The target, a bacterial methylated-DNA–[protein]-cysteine S-methyltransferase: MDREQFYREIYDIVRAIPPGRVATYGQIASLAGRPLCSRMVGQALHRAPASSRLPCHRVVNSQGRTVPAWPEQKILLENEDVAFRSNGHVDMRRSRWNPETE

The starting nanobody (VHH): QLQLQESGPGLVKPSETLSLTCTVSGGSVREEDYYWSWIRQPPGKGLEWIGHIDDSGSTIYNPSLENRVTISVDTSKNQFSLKLSSVTAADTAVYYCARGKIDGGYFGPFDYRGQGTLVTVSS

A model of the two together, with the target as the first chain:
Amino acid sequence: MDREQFYREIYDIVRAIPPGRVATYGQIASLAGRPLCSRMVGQALHRAPASSRLPCHRVVNSQGRTVPAWPEQKILLENEDVAFRSNGHVDMRRSRWNPETE
Amino acid sequence: QLQLQESGPGLVKPSETLSLTCTVSGGSVREEDYYWSWIRQPPGKGLEWIGHIDDSGSTIYNPSLENRVTISVDTSKNQFSLKLSSVTAADTAVYYCARGKIDGGYFGPFDYRGQGTLVTVSS
């Protein structure tokens, strides 16, 4: 799988994350066929072409941490009824996307 | 290249209004599919989102601050502004303006941010 095909898979997966759910960079990398390439997921989202229609706010790290430089992300998730723990991370047990049932 | 620069008084008295301006160069505050945000970082704490204004002039504010916040645009000067009323020492922070892209109705991450300006609320 070349890089261009991997990026297209990433974008398709991110578009499929439902409102009120989150996915991790590692989860997206695994679904796209390269489970060890989670950093490339972040790079792909940063480089996404205009009009890609990507709900980037629904992507968090494995601990449920939002992007620190983008503090609005938490509000966007809370408006979709995503719960946060007292440490400021998403409650992953409640909100992690399960693509097999959703 | 797009650049964002904050300006305004660095010292504000308690109970008064904090007023900041972000000057945009290398782009337009009216350009479609962008939104313009204010964020701040109190000493020793993480970044806090204050609010944004989009290309239609529609505003969204952090619910914890919304009673005290006004964000507006001055297209003739290519600027957007923050007013935060009734300030206290808790409002002492480095204030940043930032731009994000709107993509298919979704607010995306910030792609440009100013250098920041320290505002101190002195008793």

The site spans two stretches of target helix and loop, roughly Leu45 to Arg58 and Pro68 to Leu76. The binder's CDR3 reaches both, while its framework residues Ile39, Leu47 and Trp49 gather around target Pro71. Numbering runs sequentially along each chain, without an antibody scheme. All structures and binding outcomes here are computed, and none comes from an experiment.

Each trial modifies the current lead, initially the starting design. The first combines Gly104 to Ala with Pro109 to Lys in CDR3, and the predicted effect on binding is a large reduction. In the lead, Gly104 grazes target Arg53 and Pro109 rests on target Trp70. The variant has no reliable pose. Glycine and proline both influence loop shape, so either loss could be responsible.

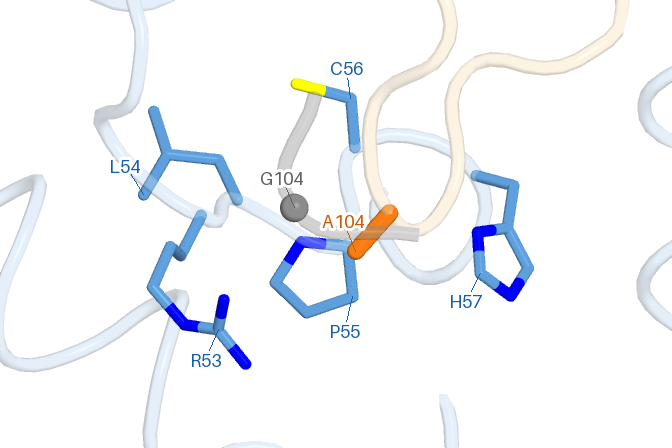
Gly104 to Ala overlaid on the earlier pose near target Arg53 to His57, with the old residue gray, the new orange and the target blue. In every panel, a dashed line is a polar contact in that particular model; the discussion ignores those that don't recur across predictions.

If the binder undergoes Phe107 to Tyr, the complex is predicted to form far less readily. This CDR3 phenylalanine lies against target Leu76. Tyrosine adds only a hydroxyl, and with no dependable placement for the variant, the contacts leave the drop unexplained.

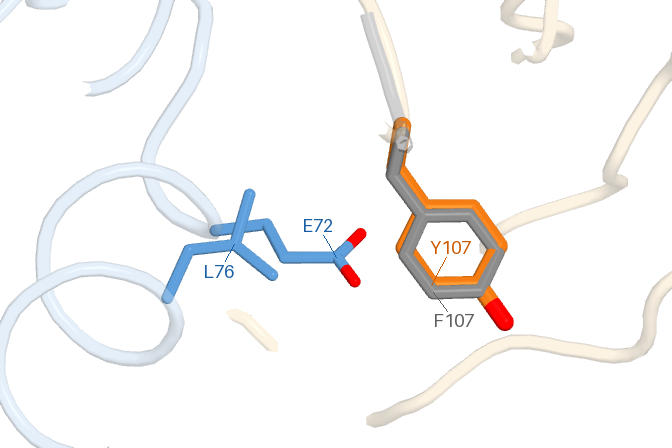
Phe107 to Tyr, laid onto the earlier pose beside target Glu72 and Leu76.

After Gly104 to Lys with Phe110 to Leu, predicted binding deteriorates sharply. One substitution puts a positive charge near target Arg53, and the other removes a CDR3 ring that sits on target Trp70. The resulting pose is uncertain, and their effects cannot be separated.

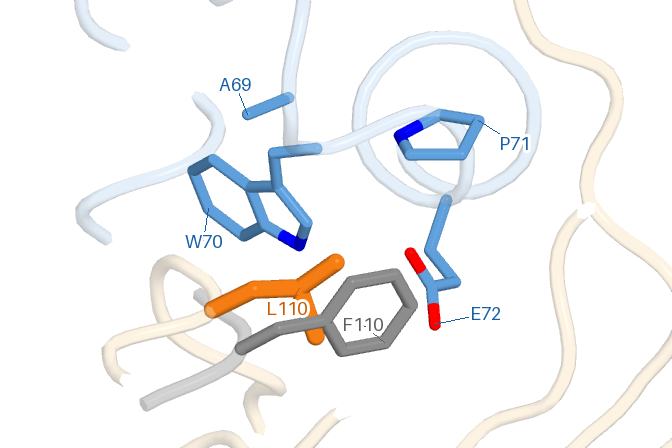
Phe110 to Leu, with target Ala69, Trp70, Pro71 and Glu72.

The computed effect of Phe110 to Ile alone is a large loss of binding. Isoleucine keeps the position hydrophobic but replaces the flat ring against target Trp70 with a smaller, branched group. This variant cannot be placed well enough to tell whether that contact survives.

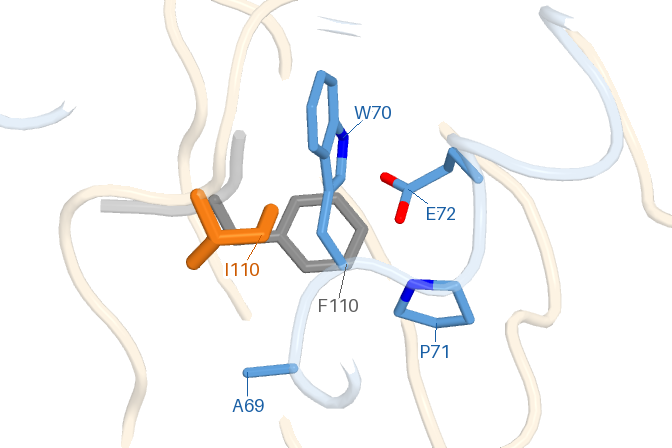
Phe110 to Ile, beside target Trp70 and Pro71.

With Pro109 to Tyr, the complex is expected to form much less readily. A compact ring on target Trp70 gives way to a bulky aromatic, and no convincing pose emerges. Proline's size or its backbone constraint may matter here.

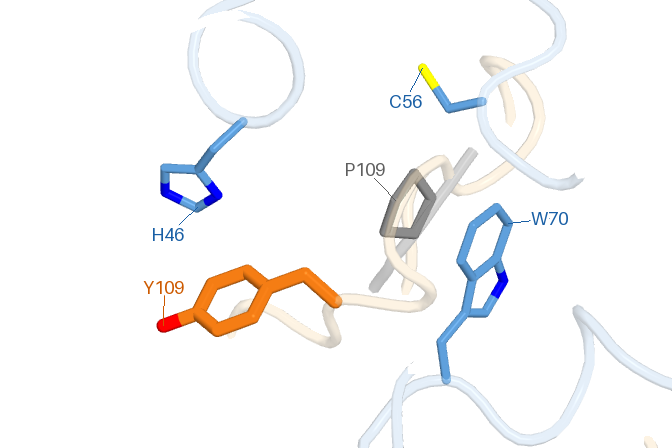
Pro109 to Tyr, with target His46, Cys56 and Trp70.

Following Tyr106 to Leu, modelled binding falls steeply. This CDR3 tyrosine spreads across target Arg53, Leu54, Pro55 and His57. The variant's contacts are unresolved, but leucine plausibly cannot cover such a broad, partly polar patch.

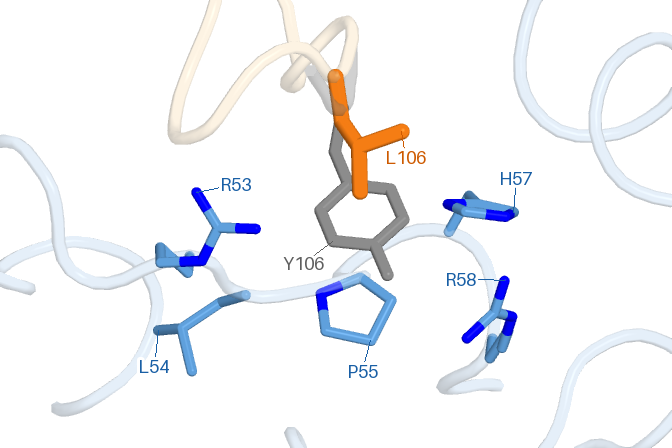
Tyr106 to Leu, overlaid on the earlier pose near target Arg53, Pro55 and His57.

For Asp103 to Ser, the predicted effect is a large reduction in binding. The CDR3 aspartate leans on target Ser51 and Ser52 and hydrogen-bonds to the target backbone from Ser51 to Arg53. The variant lacks a trustworthy pose; serine may give up those bonds without offering anything in exchange.

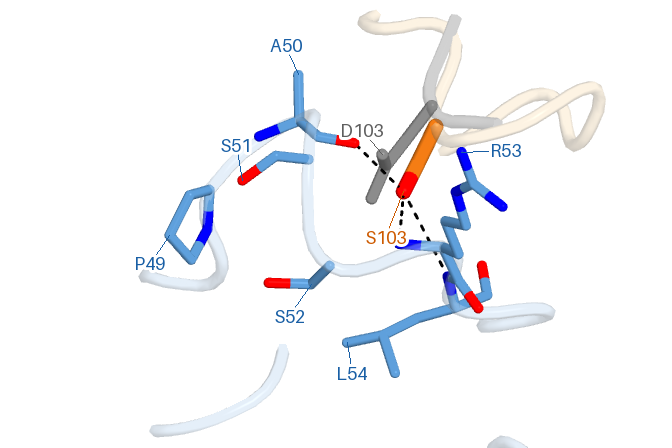
Asp103 to Ser, alongside the target loop from Pro49 to Leu54.

If the substitution is Asp103 to Phe, the complex is predicted to form more readily. The aspartate's hydrogen bonds give way to packing against target Ala48, Pro49, Ala50, Leu54 and Cys56, plus a main-chain hydrogen bond with Leu54. Binder Asp33 also settles against target Ala50. Covering this largely nonpolar patch probably outweighs the lost polar contacts, and the variant becomes the current lead.

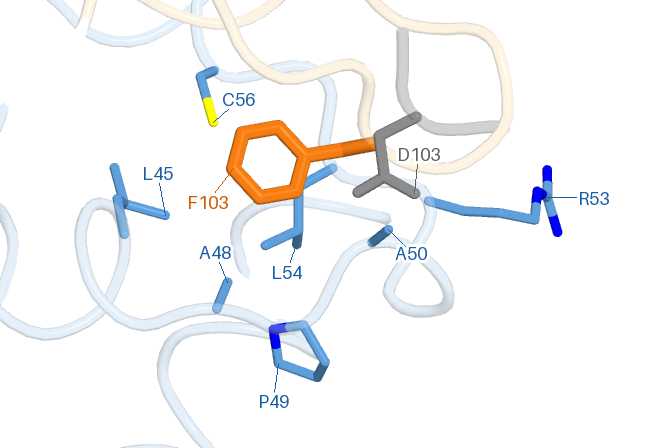
Asp103 to Phe, among target Ala48, Pro49, Ala50, Leu54 and Cys56.

After Asp33 to Ser in CDR1 together with Phe107 to Val, predicted binding improves. Ser33 only brushes target Ala50, where aspartate packed, while Val107 keeps the contact with target Leu76. Neither change obviously explains the gain, and neither can take sole credit. Both carry forward.

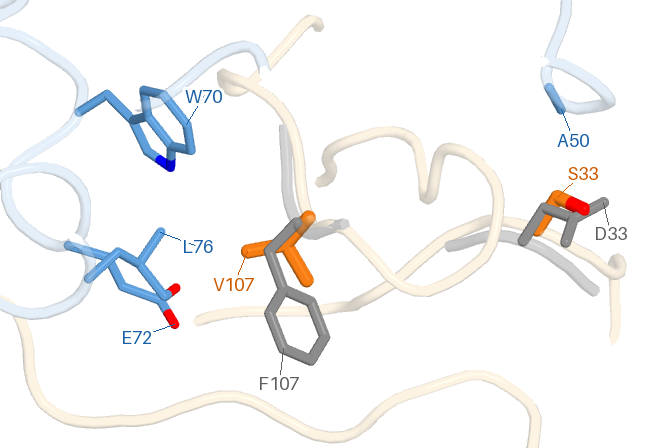
Phe107 to Val and Asp33 to Ser, with target Ala50, Trp70, Glu72 and Leu76.

The computed effect of Phe103 to Arg with Pro109 to Tyr, judged against the new lead, is a severe reduction in binding. The pair removes both the ring on the nonpolar patch and the proline, which now touches target Cys56 as well as Trp70. No clear binding mode remains.

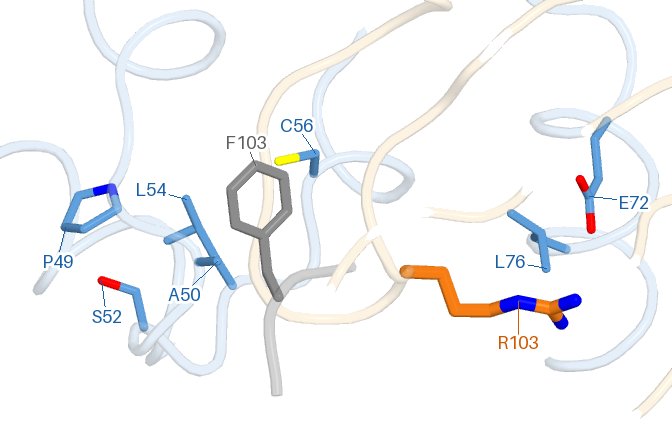
Phe103 to Arg, laid onto the earlier pose near target Pro49, Ala50, Leu54 and Cys56.

With Phe103 to Arg alone, the complex is expected to form far less readily. This substitution is therefore damaging even with Pro109 intact. Its pose is unreliable, but a flexible, charged side chain seems a poor match for target Pro49, Leu54 and their neighbours.

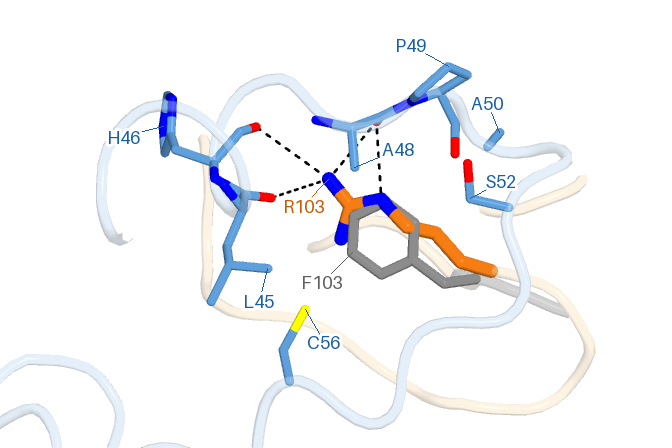
Phe103 to Arg, with target Leu45, Ala48, Pro49, Ala50 and Cys56.

Following Val107 to Tyr, modelled binding improves, and Tyr107 joins the current lead. Like valine, it rests on target Leu76, so the contacts alone do not explain the gain. Tyrosine here fares badly in the starting design, which suggests that its value depends on the rest of the binder, now carrying Phe103 and Ser33.

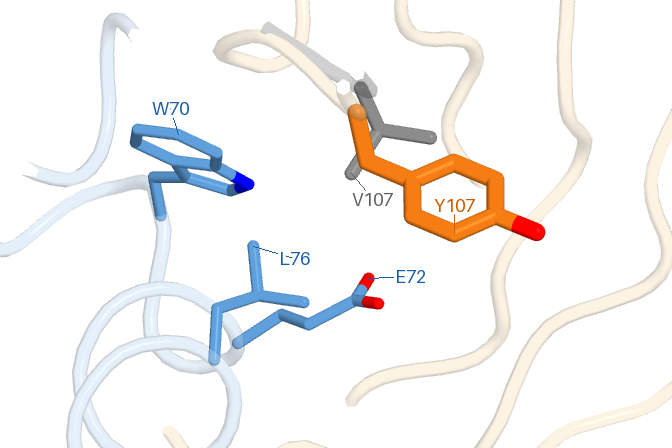
Val107 to Tyr, beside target Trp70, Glu72 and Leu76.

The predicted effect of Pro109 to Leu is a large drop in binding. Leucine still meets target Trp70 but exchanges target Cys56 for Val67, and binder Lys101 loses its hydrogen bond to the backbone of target Ala48. That distant loss suggests proline helps hold CDR3 in shape, consistent with the lysine and tyrosine variants.

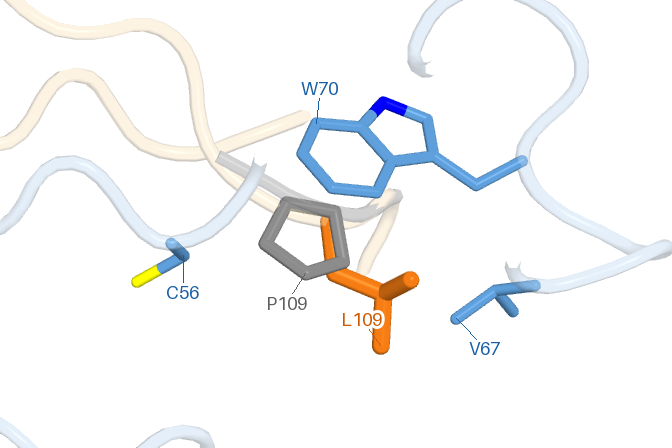
Pro109 to Leu, with target Cys56, Val67 and Trp70.

If the binder takes Ile60 to Lys in CDR2 along with Phe110 to Ile, the complex is predicted to form more readily. Both are kept. Position 60 has no consistent target contact before or after, and Ile110 sits on target Trp70 as phenylalanine did, so the cause is unclear. Ile110 alone does poorly in the starting design; Lys60 or the intervening substitutions could account for the difference.

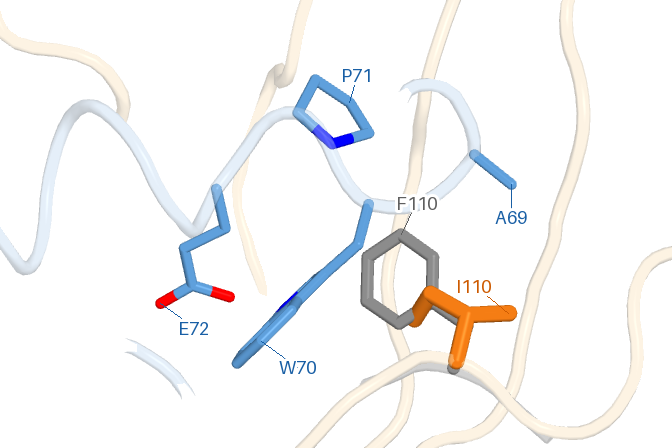
Phe110 to Ile, alongside target Ala69 to Glu72.

After Tyr35 to Phe in CDR1 with Tyr106 to Ile, computed binding deteriorates greatly. Tyr35 hydrogen-bonds to target Trp70 in the lead, and phenylalanine lacks its hydroxyl. Isoleucine removes the ring lying across target Pro55 and its neighbours. The variant has no credible pose, and either loss could contribute.

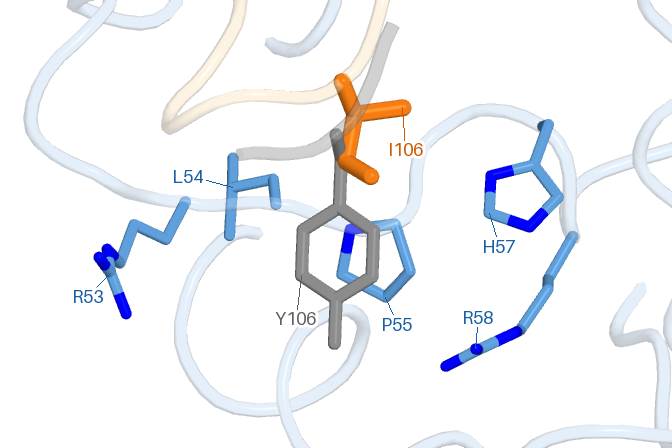
Tyr106 to Ile, with target Arg53, Leu54, Pro55 and His57.

For His52 to Asn in CDR2, the predicted effect is much weaker binding. Histidine hydrogen-bonds to target Glu72, which the shorter asparagine hardly reaches. Binder Trp49 also loses its bond to Glu72, and binder Tyr107 comes away from target Leu76. His52 thus appears to help position this target helix against the nanobody.

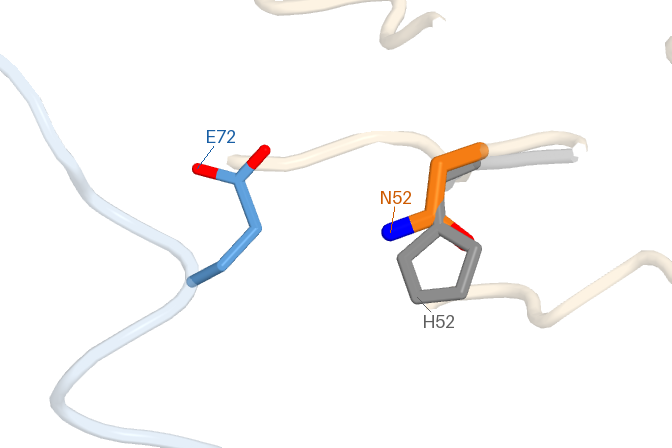
His52 to Asn, beside target Glu72.

With Tyr35 to Phe and Phe103 to Tyr, the complex is expected to form much less readily. Position 35 loses its hydrogen bond to target Trp70. Tyr103 touches target His46 and Cys56, giving up the rest of the nonpolar patch and the main-chain bond to target Leu54. Binder Leu47 and Ile110 also lose their packing on target Pro71 and Trp70, respectively. Either the missing hydroxyl or the added one could drive this rearrangement.

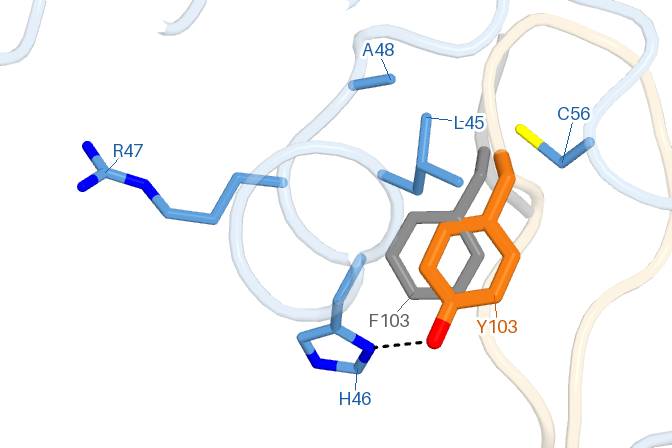
Phe103 to Tyr, with the old binder laid onto the new pose near target His46, Ala48 and Cys56.

Following Ser37 to Asn in CDR1 with Tyr106 to Ile, predicted binding worsens sharply. Ser37 only skims target Glu72 in the lead, whereas Tyr106 covers a broad stretch of target loop. The variant cannot be positioned with confidence. Loss of the ring would fit the other results at 106, though Asn37 may also contribute.

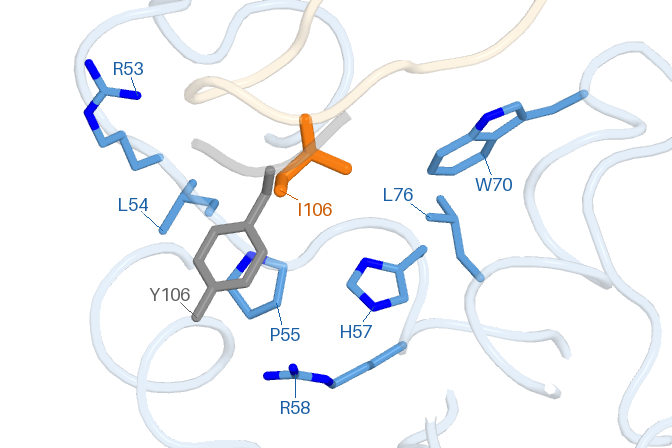
Tyr106 to Ile, with target Arg53, Pro55, His57, Trp70 and Leu76.

The best design overall carries Asp33 to Ser, Ile60 to Lys, Asp103 to Phe, Phe107 to Tyr and Phe110 to Ile. Its interface is modelled with confidence, and its predicted binding is far better than the starting design's.

Its sequence: QLQLQESGPGLVKPSETLSLTCTVSGGSVREESYYWSWIRQPPGKGLEWIGHIDDSGSTKYNPSLENRVTISVDTSKNQFSLKLSSVTAADTAVYYCARGKIFGGYYGPIDYRGQGTLVTVSS

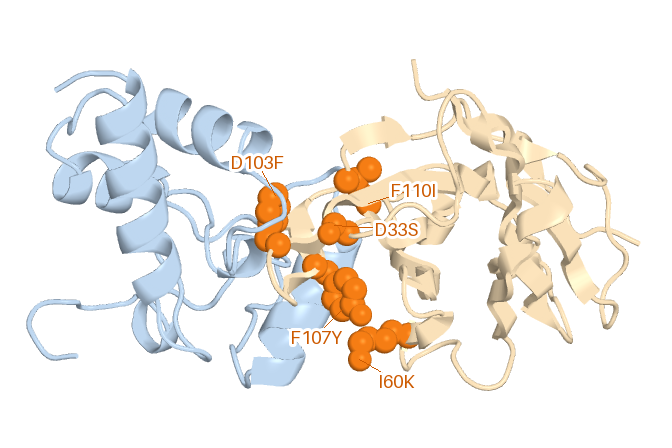
The whole final complex, with the target pale blue, the binder pale orange and side chains that differ from the start as orange spheres.

For this target, the predictions favor a CDR3 that lays aromatic rings over the Ala48 to His57 stretch. Binder position 103 does best with phenylalanine on the nonpolar patch, and poorly with serine or arginine. Position 106 favors tyrosine over aliphatic side chains. Keep Pro109 against target Cys56 and Trp70. Gly104, whose backbone ends up bonded to target Ala50, Ser52 and Arg53, is also the safer choice, although its replacements appear only in paired trials.

Across the rest of the site, the predictions favor hydrogen bonds from binder His52 and Trp49 to target Glu72, so avoid shortening His52 to asparagine. Binder Tyr35 probably needs its hydroxyl for target Trp70, though no trial isolates it. The hydrophobic framework around target Pro71 and the backbone bond from binder Gly108 to target Trp70 persist but are untested. Finally, binder positions 107 and 110 supply hydrophobic surface for target Leu76 and Trp70. Tyrosine and isoleucine serve there in the best design, but each is predicted to do badly when placed alone in the starting one, so avoid assuming that they transfer.